# Mutating a minibinder against the Replication protein A 14 kDa subunit

A tyrosine, set in a helix among phenylalanines and charged side chains, marked the binding site on the Replication protein A 14 kDa subunit from Heteroscleromorpha. Its designed partner was a helical minibinder of 66 residues.

Target sequence, possibly a single domain: MDGPKTRVNFSMLPKHAGQYVCVVGKNLGVGPGGMTLSLETSDQQKMTAHFSKPQKDPLSAYVELVGKVGPDLSLQVERAVSFGSEFDLDAYNEVVQLSAQLPAIFPSSSY

Starting binder: SAEALRKRYERLVKVMGFLFNGDQARENRKKIFSEESRKEMEKKIKKTFKPLLKEQDPEMYDAVFN

Every structure and outcome here was predicted by computation, and none was measured.

In the starting model, the binder's first helix lay across that tyrosine, Tyr92, with salt bridges on either side. Its second helix met target Leu102 and Ile105. Each mutant was made from the running best binder and compared with it.

## p.Glu10Lys/p.Asp57Leu

The p.Glu10Lys/p.Asp57Leu mutant was a better predicted binder and became the running best. Binder position 10, in the first helix, had no lasting target contact either way. In a binder loop, Leu57 reached target Leu98, whereas aspartate had lacked a partner. That hydrophobic contact may have helped, but the two mutations were not tested separately.

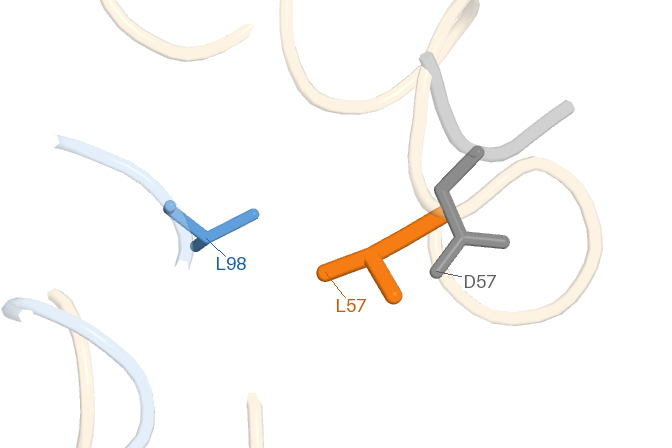
The p.Asp57Leu mutation beside target Leu98, with the old side chain gray, the new one orange and the target blue. Each close-up shows one of several predicted models, with close polar atoms joined by dashes; a bond that most other predictions lack is treated as absent in the text.

## p.Arg8Glu

The predicted effect of p.Arg8Glu was negative, so arginine stayed. From the binder's first helix, Arg8 had leaned against target Glu94 and formed a salt bridge with it. Glutamate held no steady contact, and the binder adopted a different pose, plausibly because attraction had become repulsion.

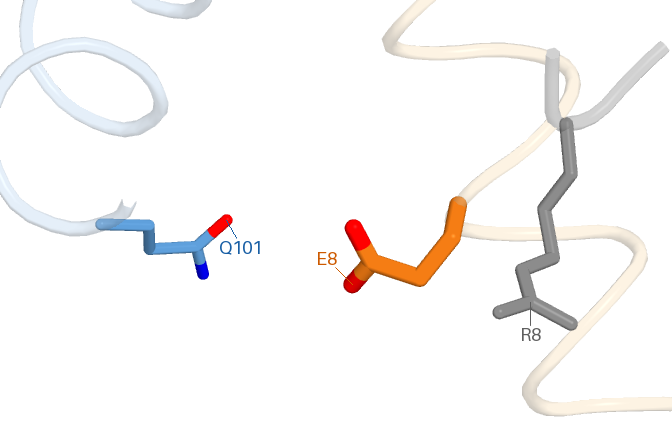
The p.Arg8Glu mutation and target Gln101, with the old binder overlaid on the new pose.

## p.Arg11Leu/p.Leu19Thr/p.Glu55Pro

Combining p.Arg11Leu/p.Leu19Thr/p.Glu55Pro gave a far poorer predicted binder, which was discarded. Binder Arg11 had paired with target Asp88, Leu19 had nestled against target Arg7, Phe83 and Tyr92, and Glu55 had grazed target Leu102. The mutant could not be placed reliably. A lost salt bridge, reduced hydrophobic contact or a proline disturbing the second helix could each have contributed.

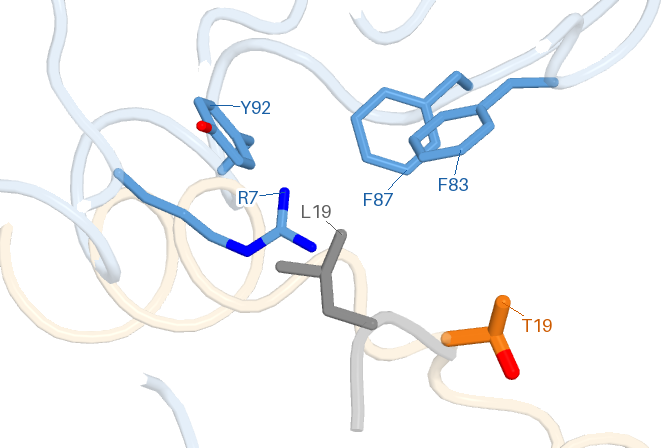
The p.Leu19Thr mutation, overlaid on the earlier pose, with target Arg7, Phe83, Phe87 and Tyr92.

## p.Gln24Asn

With p.Gln24Asn the predicted effect was positive, and the mutation was carried forward. Neither amide at this first-helix position engaged the target consistently. Elsewhere, binder Gln56 gained a hydrogen bond to target Gln101, so any benefit from the shorter side chain was probably indirect.

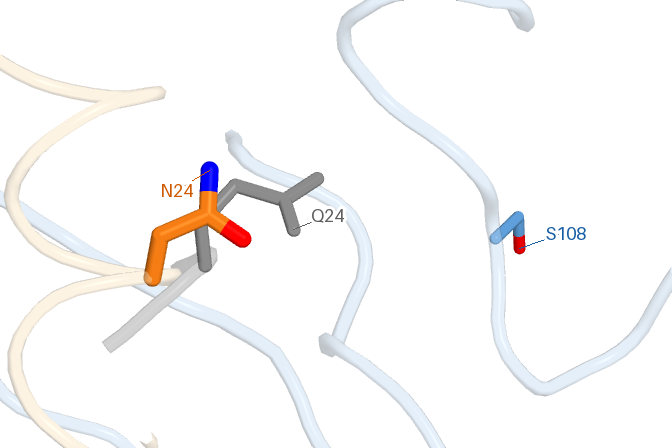
The p.Gln24Asn mutation with target Ser108.

## p.Glu27Leu

The p.Glu27Leu mutation had a strongly negative predicted effect and was dropped. Neither side chain at this first-helix position kept a target contact, yet the pose shifted. Binder Phe20 gained target Pro107, while Val15 lost target Val95, Leu52 lost target Leu98, and Gln56 lost its hydrogen bond. The contacts did not reveal what caused the shift.

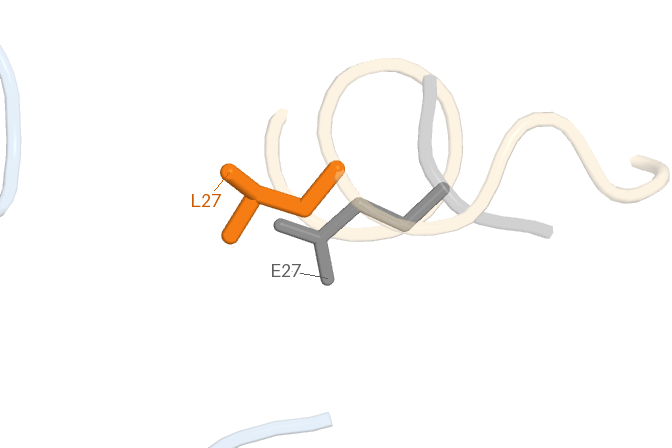
The p.Glu27Leu mutation, with the old binder overlaid on the new pose and no target residue close enough to draw.

## p.Ala25Leu

Introducing p.Ala25Leu made a poorer predicted binder, and the running best stood. This first-helix position also lacked a steady partner before and after. As the binder shifted, its Phe20 traded target Ile105 for Phe106 and Pro107, while its Val15 and Leu19 lost target Val95 and Phe106, respectively. The extra bulk apparently unsettled packing elsewhere.

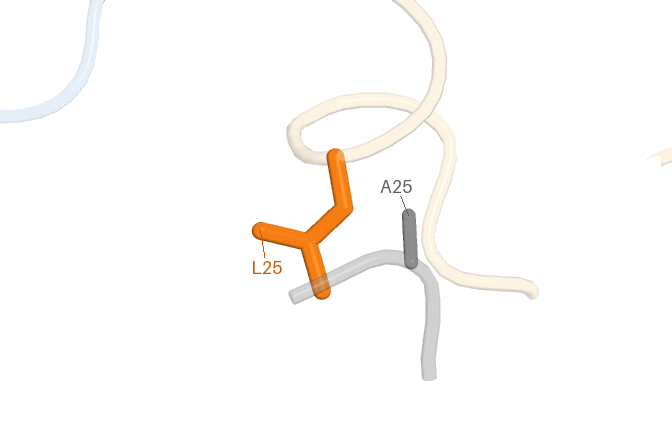
The p.Ala25Leu mutation, with no target residue within drawing range.

## p.Asn24Gln/p.Pro51Lys/p.Asp62Asn

The triple mutant p.Asn24Gln/p.Pro51Lys/p.Asp62Asn was a better predicted binder and took over as the running best, restoring the original Gln24. None of these positions contacted the target steadily, and binder Phe49 lost target Leu102, so contacts did not explain the gain. Removing proline may have steadied the second helix, or a more positive net charge, partly from neutralizing the third-helix aspartate, may have suited the target's acidic residues.

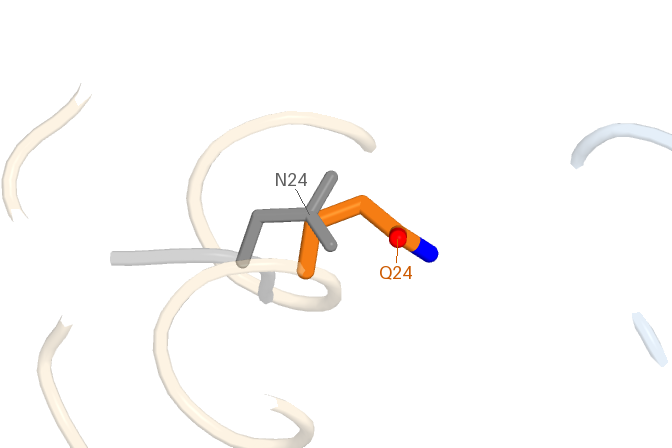
The p.Asn24Gln mutation, with no target residue near enough to show.

## p.Arg11Ile/p.Leu19Tyr/p.Glu27Leu

For p.Arg11Ile/p.Leu19Tyr/p.Glu27Leu, the predicted effect was strongly negative, and none of the three was kept. No dependable pose emerged. Isoleucine could not replace the salt bridge to target Asp88, and tyrosine may have crowded the space leucine had filled among target Arg7, Phe83, Tyr92 and Phe106. Since p.Glu27Leu had already hurt alone, the blame could not be apportioned.

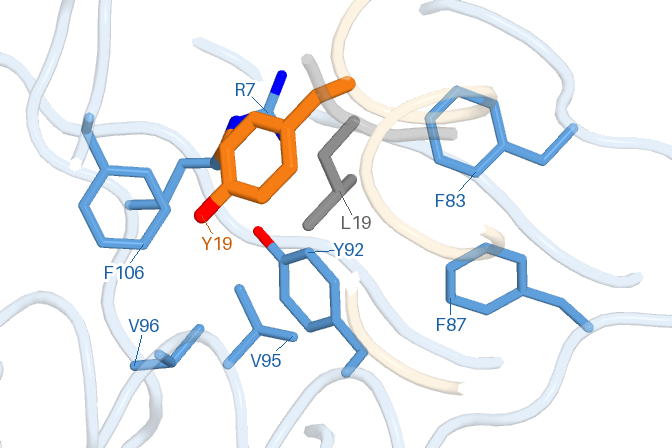
The p.Leu19Tyr mutation among target Arg7, Phe83, Phe87, Tyr92, Val95, Val96 and Phe106.

## p.Glu27Leu on a different background

Alone on the updated running best, p.Glu27Leu again gave a much poorer predicted binder and was rejected. Binder Glu27 had only brushed target Pro4, and leucine found no regular partner. In the binder's first helix, Val15, Met16 and Phe20 lost target Val95, Leu102 and Ile105, respectively, while its Phe49 and Leu52 picked up that isoleucine. An indirect role for the glutamate seemed likely.

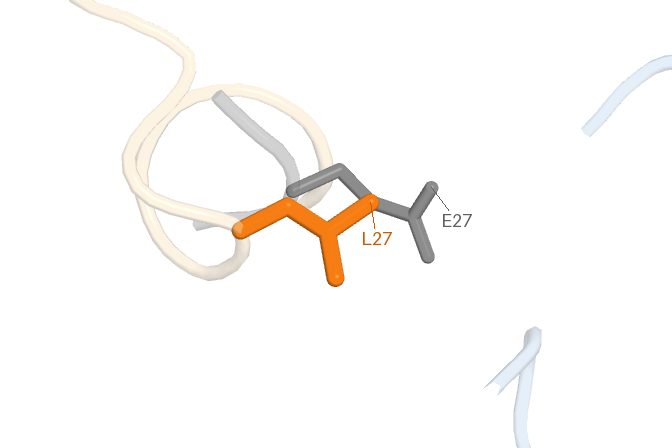
The p.Glu27Leu mutation, with the old binder superposed on the new pose and no target residue in drawing range.

## p.Thr48Glu

The p.Thr48Glu mutation had a positive predicted effect and joined the running best. Threonine, in the binder's second helix, had touched target Ile105, while glutamate lay against both Ala104 and Ile105. Binder Lys44 also gained target Ile105, and binder Asp23 gained target Pro4. With no new salt bridge to the target, the longer reach may have mattered more than the charge.

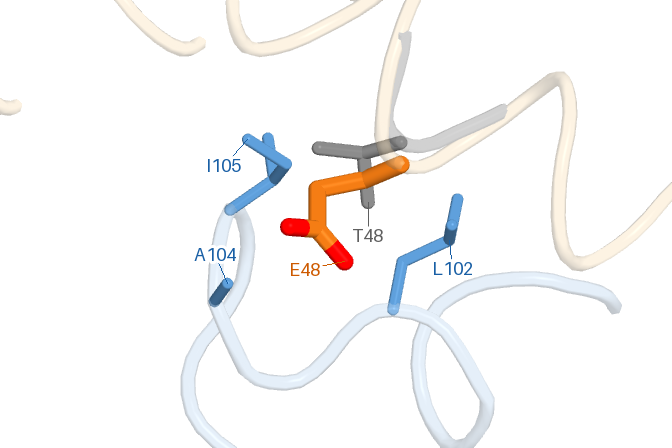
The p.Thr48Glu mutation beside target Leu102, Ala104 and Ile105.

## p.Leu57His

The predicted effect of p.Leu57His was about neutral, and leucine was retained. Both side chains merely skimmed target Leu98, while binder Glu27 settled against target Pro4. By this stage the loop position seemed peripheral, with no particular need for leucine.

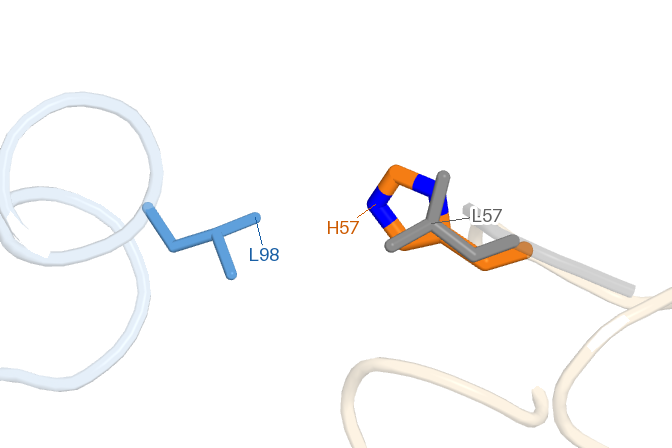
The p.Leu57His mutation next to target Leu98.

## p.Leu52Arg

The p.Leu52Arg mutant was a far poorer predicted binder and was set aside. From the binder's second helix, Leu52 had rested on target Leu98, Gln101 and Leu102. Arginine met target Ala100 instead, and the pose moved. Binder Leu12 and Leu57 each gained a contact, but Val15, Met16 and Leu19 lost hydrophobic partners. A charged group was probably ill suited to this largely nonpolar patch.

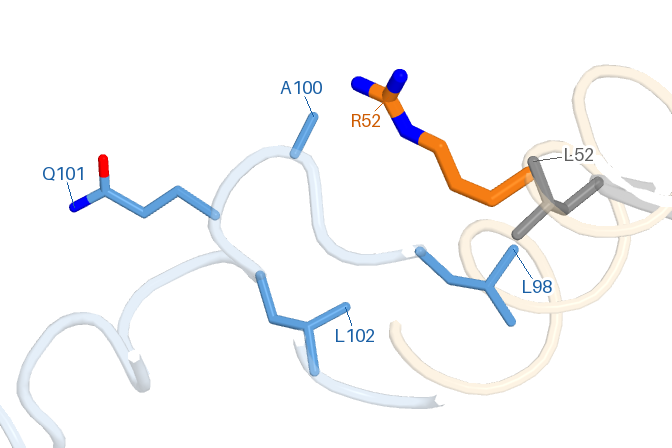
The p.Leu52Arg mutation with target Leu98, Ala100, Gln101 and Leu102.

## p.Leu19Asn/p.Glu48Leu

Together, p.Leu19Asn/p.Glu48Leu had a large negative predicted effect, leaving the running best unchanged. The mutant had no trustworthy pose. A small polar amide was plausibly a poor match for the target aromatics around binder Leu19, although replacing the glutamate that had touched target Ala104 and Ile105 may also have counted.

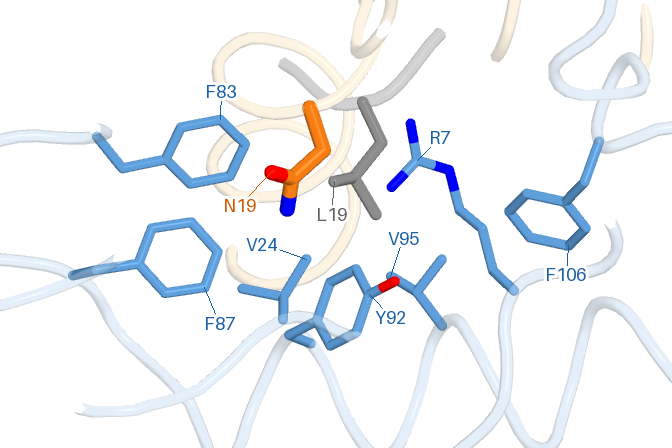
The p.Leu19Asn mutation among target Arg7, Val24, Phe83, Phe87, Tyr92, Val95 and Phe106.

## p.Val15Trp

With p.Val15Trp, the design became a poorer predicted binder, so valine remained. In the binder's first helix, Val15 had fitted against target Tyr92 and Val95, whereas tryptophan contacted target Phe87, Asp88 and Ala91. Binder Arg11 replaced Leu12 against that alanine, and binder Leu19 exchanged target Phe83 for Val95. The indole ring seemed too large for valine's niche.

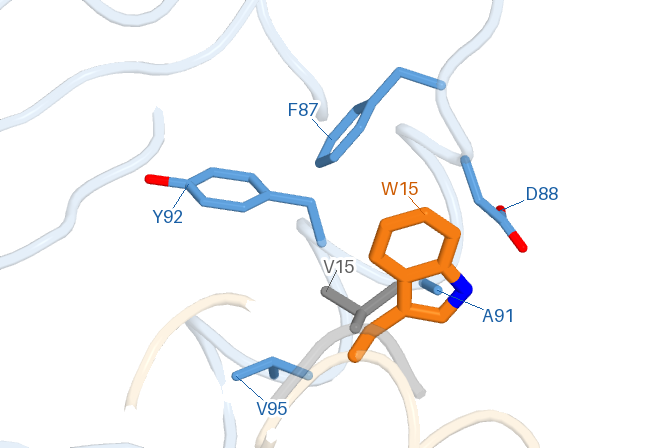
The p.Val15Trp mutation with target Phe87, Asp88, Ala91, Tyr92 and Val95.

## p.Phe18Trp/p.Glu27Asp

The prediction for p.Phe18Trp/p.Glu27Asp was negative, and neither mutation was adopted. Binder Trp18 kept phenylalanine's partners, target Phe83 and Phe87. Binder Asp27 rested on target Pro4, where glutamate had lightly touched target Asp2, Gly3 and Pro4. Such similar contacts did not explain the decline.

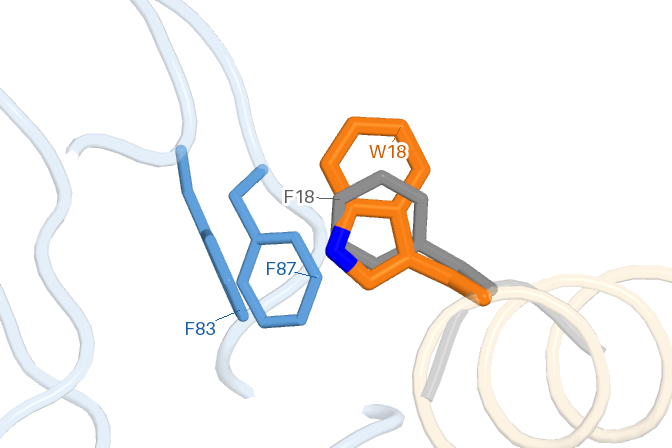
The p.Phe18Trp mutation beside target Phe83 and Phe87.

## p.Leu19Gln

On its own, p.Leu19Gln produced a far poorer predicted binder and was not kept. Binder Leu19 had sat among target Arg7, Phe83, Tyr92 and Phe106, but with glutamine the binder could not be positioned with confidence. This mutant isolated the position, suggesting that the pocket favored a nonpolar side chain of leucine's size. The threonine, tyrosine and asparagine mutants fitted that reading, though each carried other mutations.

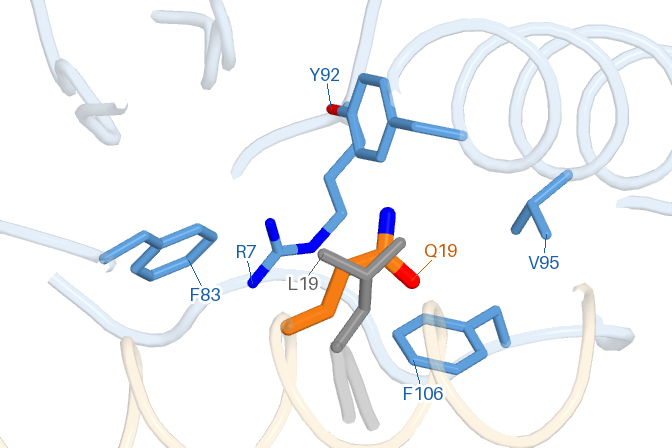
The p.Leu19Gln mutation among target Arg7, Phe83, Tyr92, Val95 and Phe106.

## The final design and what the predictions favored

The overall best carried p.Glu10Lys/p.Thr48Glu/p.Pro51Lys/p.Asp57Leu/p.Asp62Asn. It was a far better predicted binder than the start, with a confidently modelled interface.

Final binder: SAEALRKRYKRLVKVMGFLFNGDQARENRKKIFSEESRKEMEKKIKKEFKKLLKEQLPEMYNAVFN

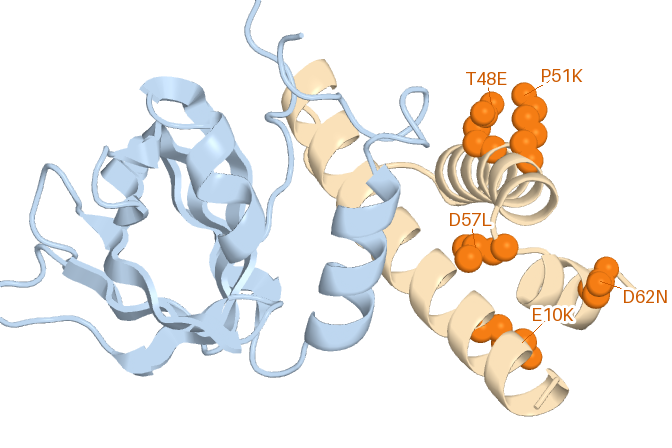
The final complex, with the target pale blue, the binder pale orange and side chains that differ from the start as orange spheres.

The predictions favored a closely fitted hydrophobic face on the binder's first helix: leucine at 19 in the pocket by target Tyr92, a compact valine at 15, and phenylalanine at 18 against target Phe83 and Phe87. Binder Leu12, Met16 and Phe20 completed that face but were never varied.

Complementary charges flanked it, with binder Arg8, Arg11, Asp23 and Arg26 pairing with target Glu94, Asp88, Arg7 and Glu64, respectively. Of these, only Arg8 was tested alone. On the binder's second helix, the predictions favored leucine at 52 against target Leu98 and Leu102, and glutamate over threonine at 48.

They disfavored a polar residue at binder position 19, arginine at 52, a bulky ring at 15 and charge reversal at 8. They also disfavored leucine at 25 or 27, even though those positions scarcely met the target.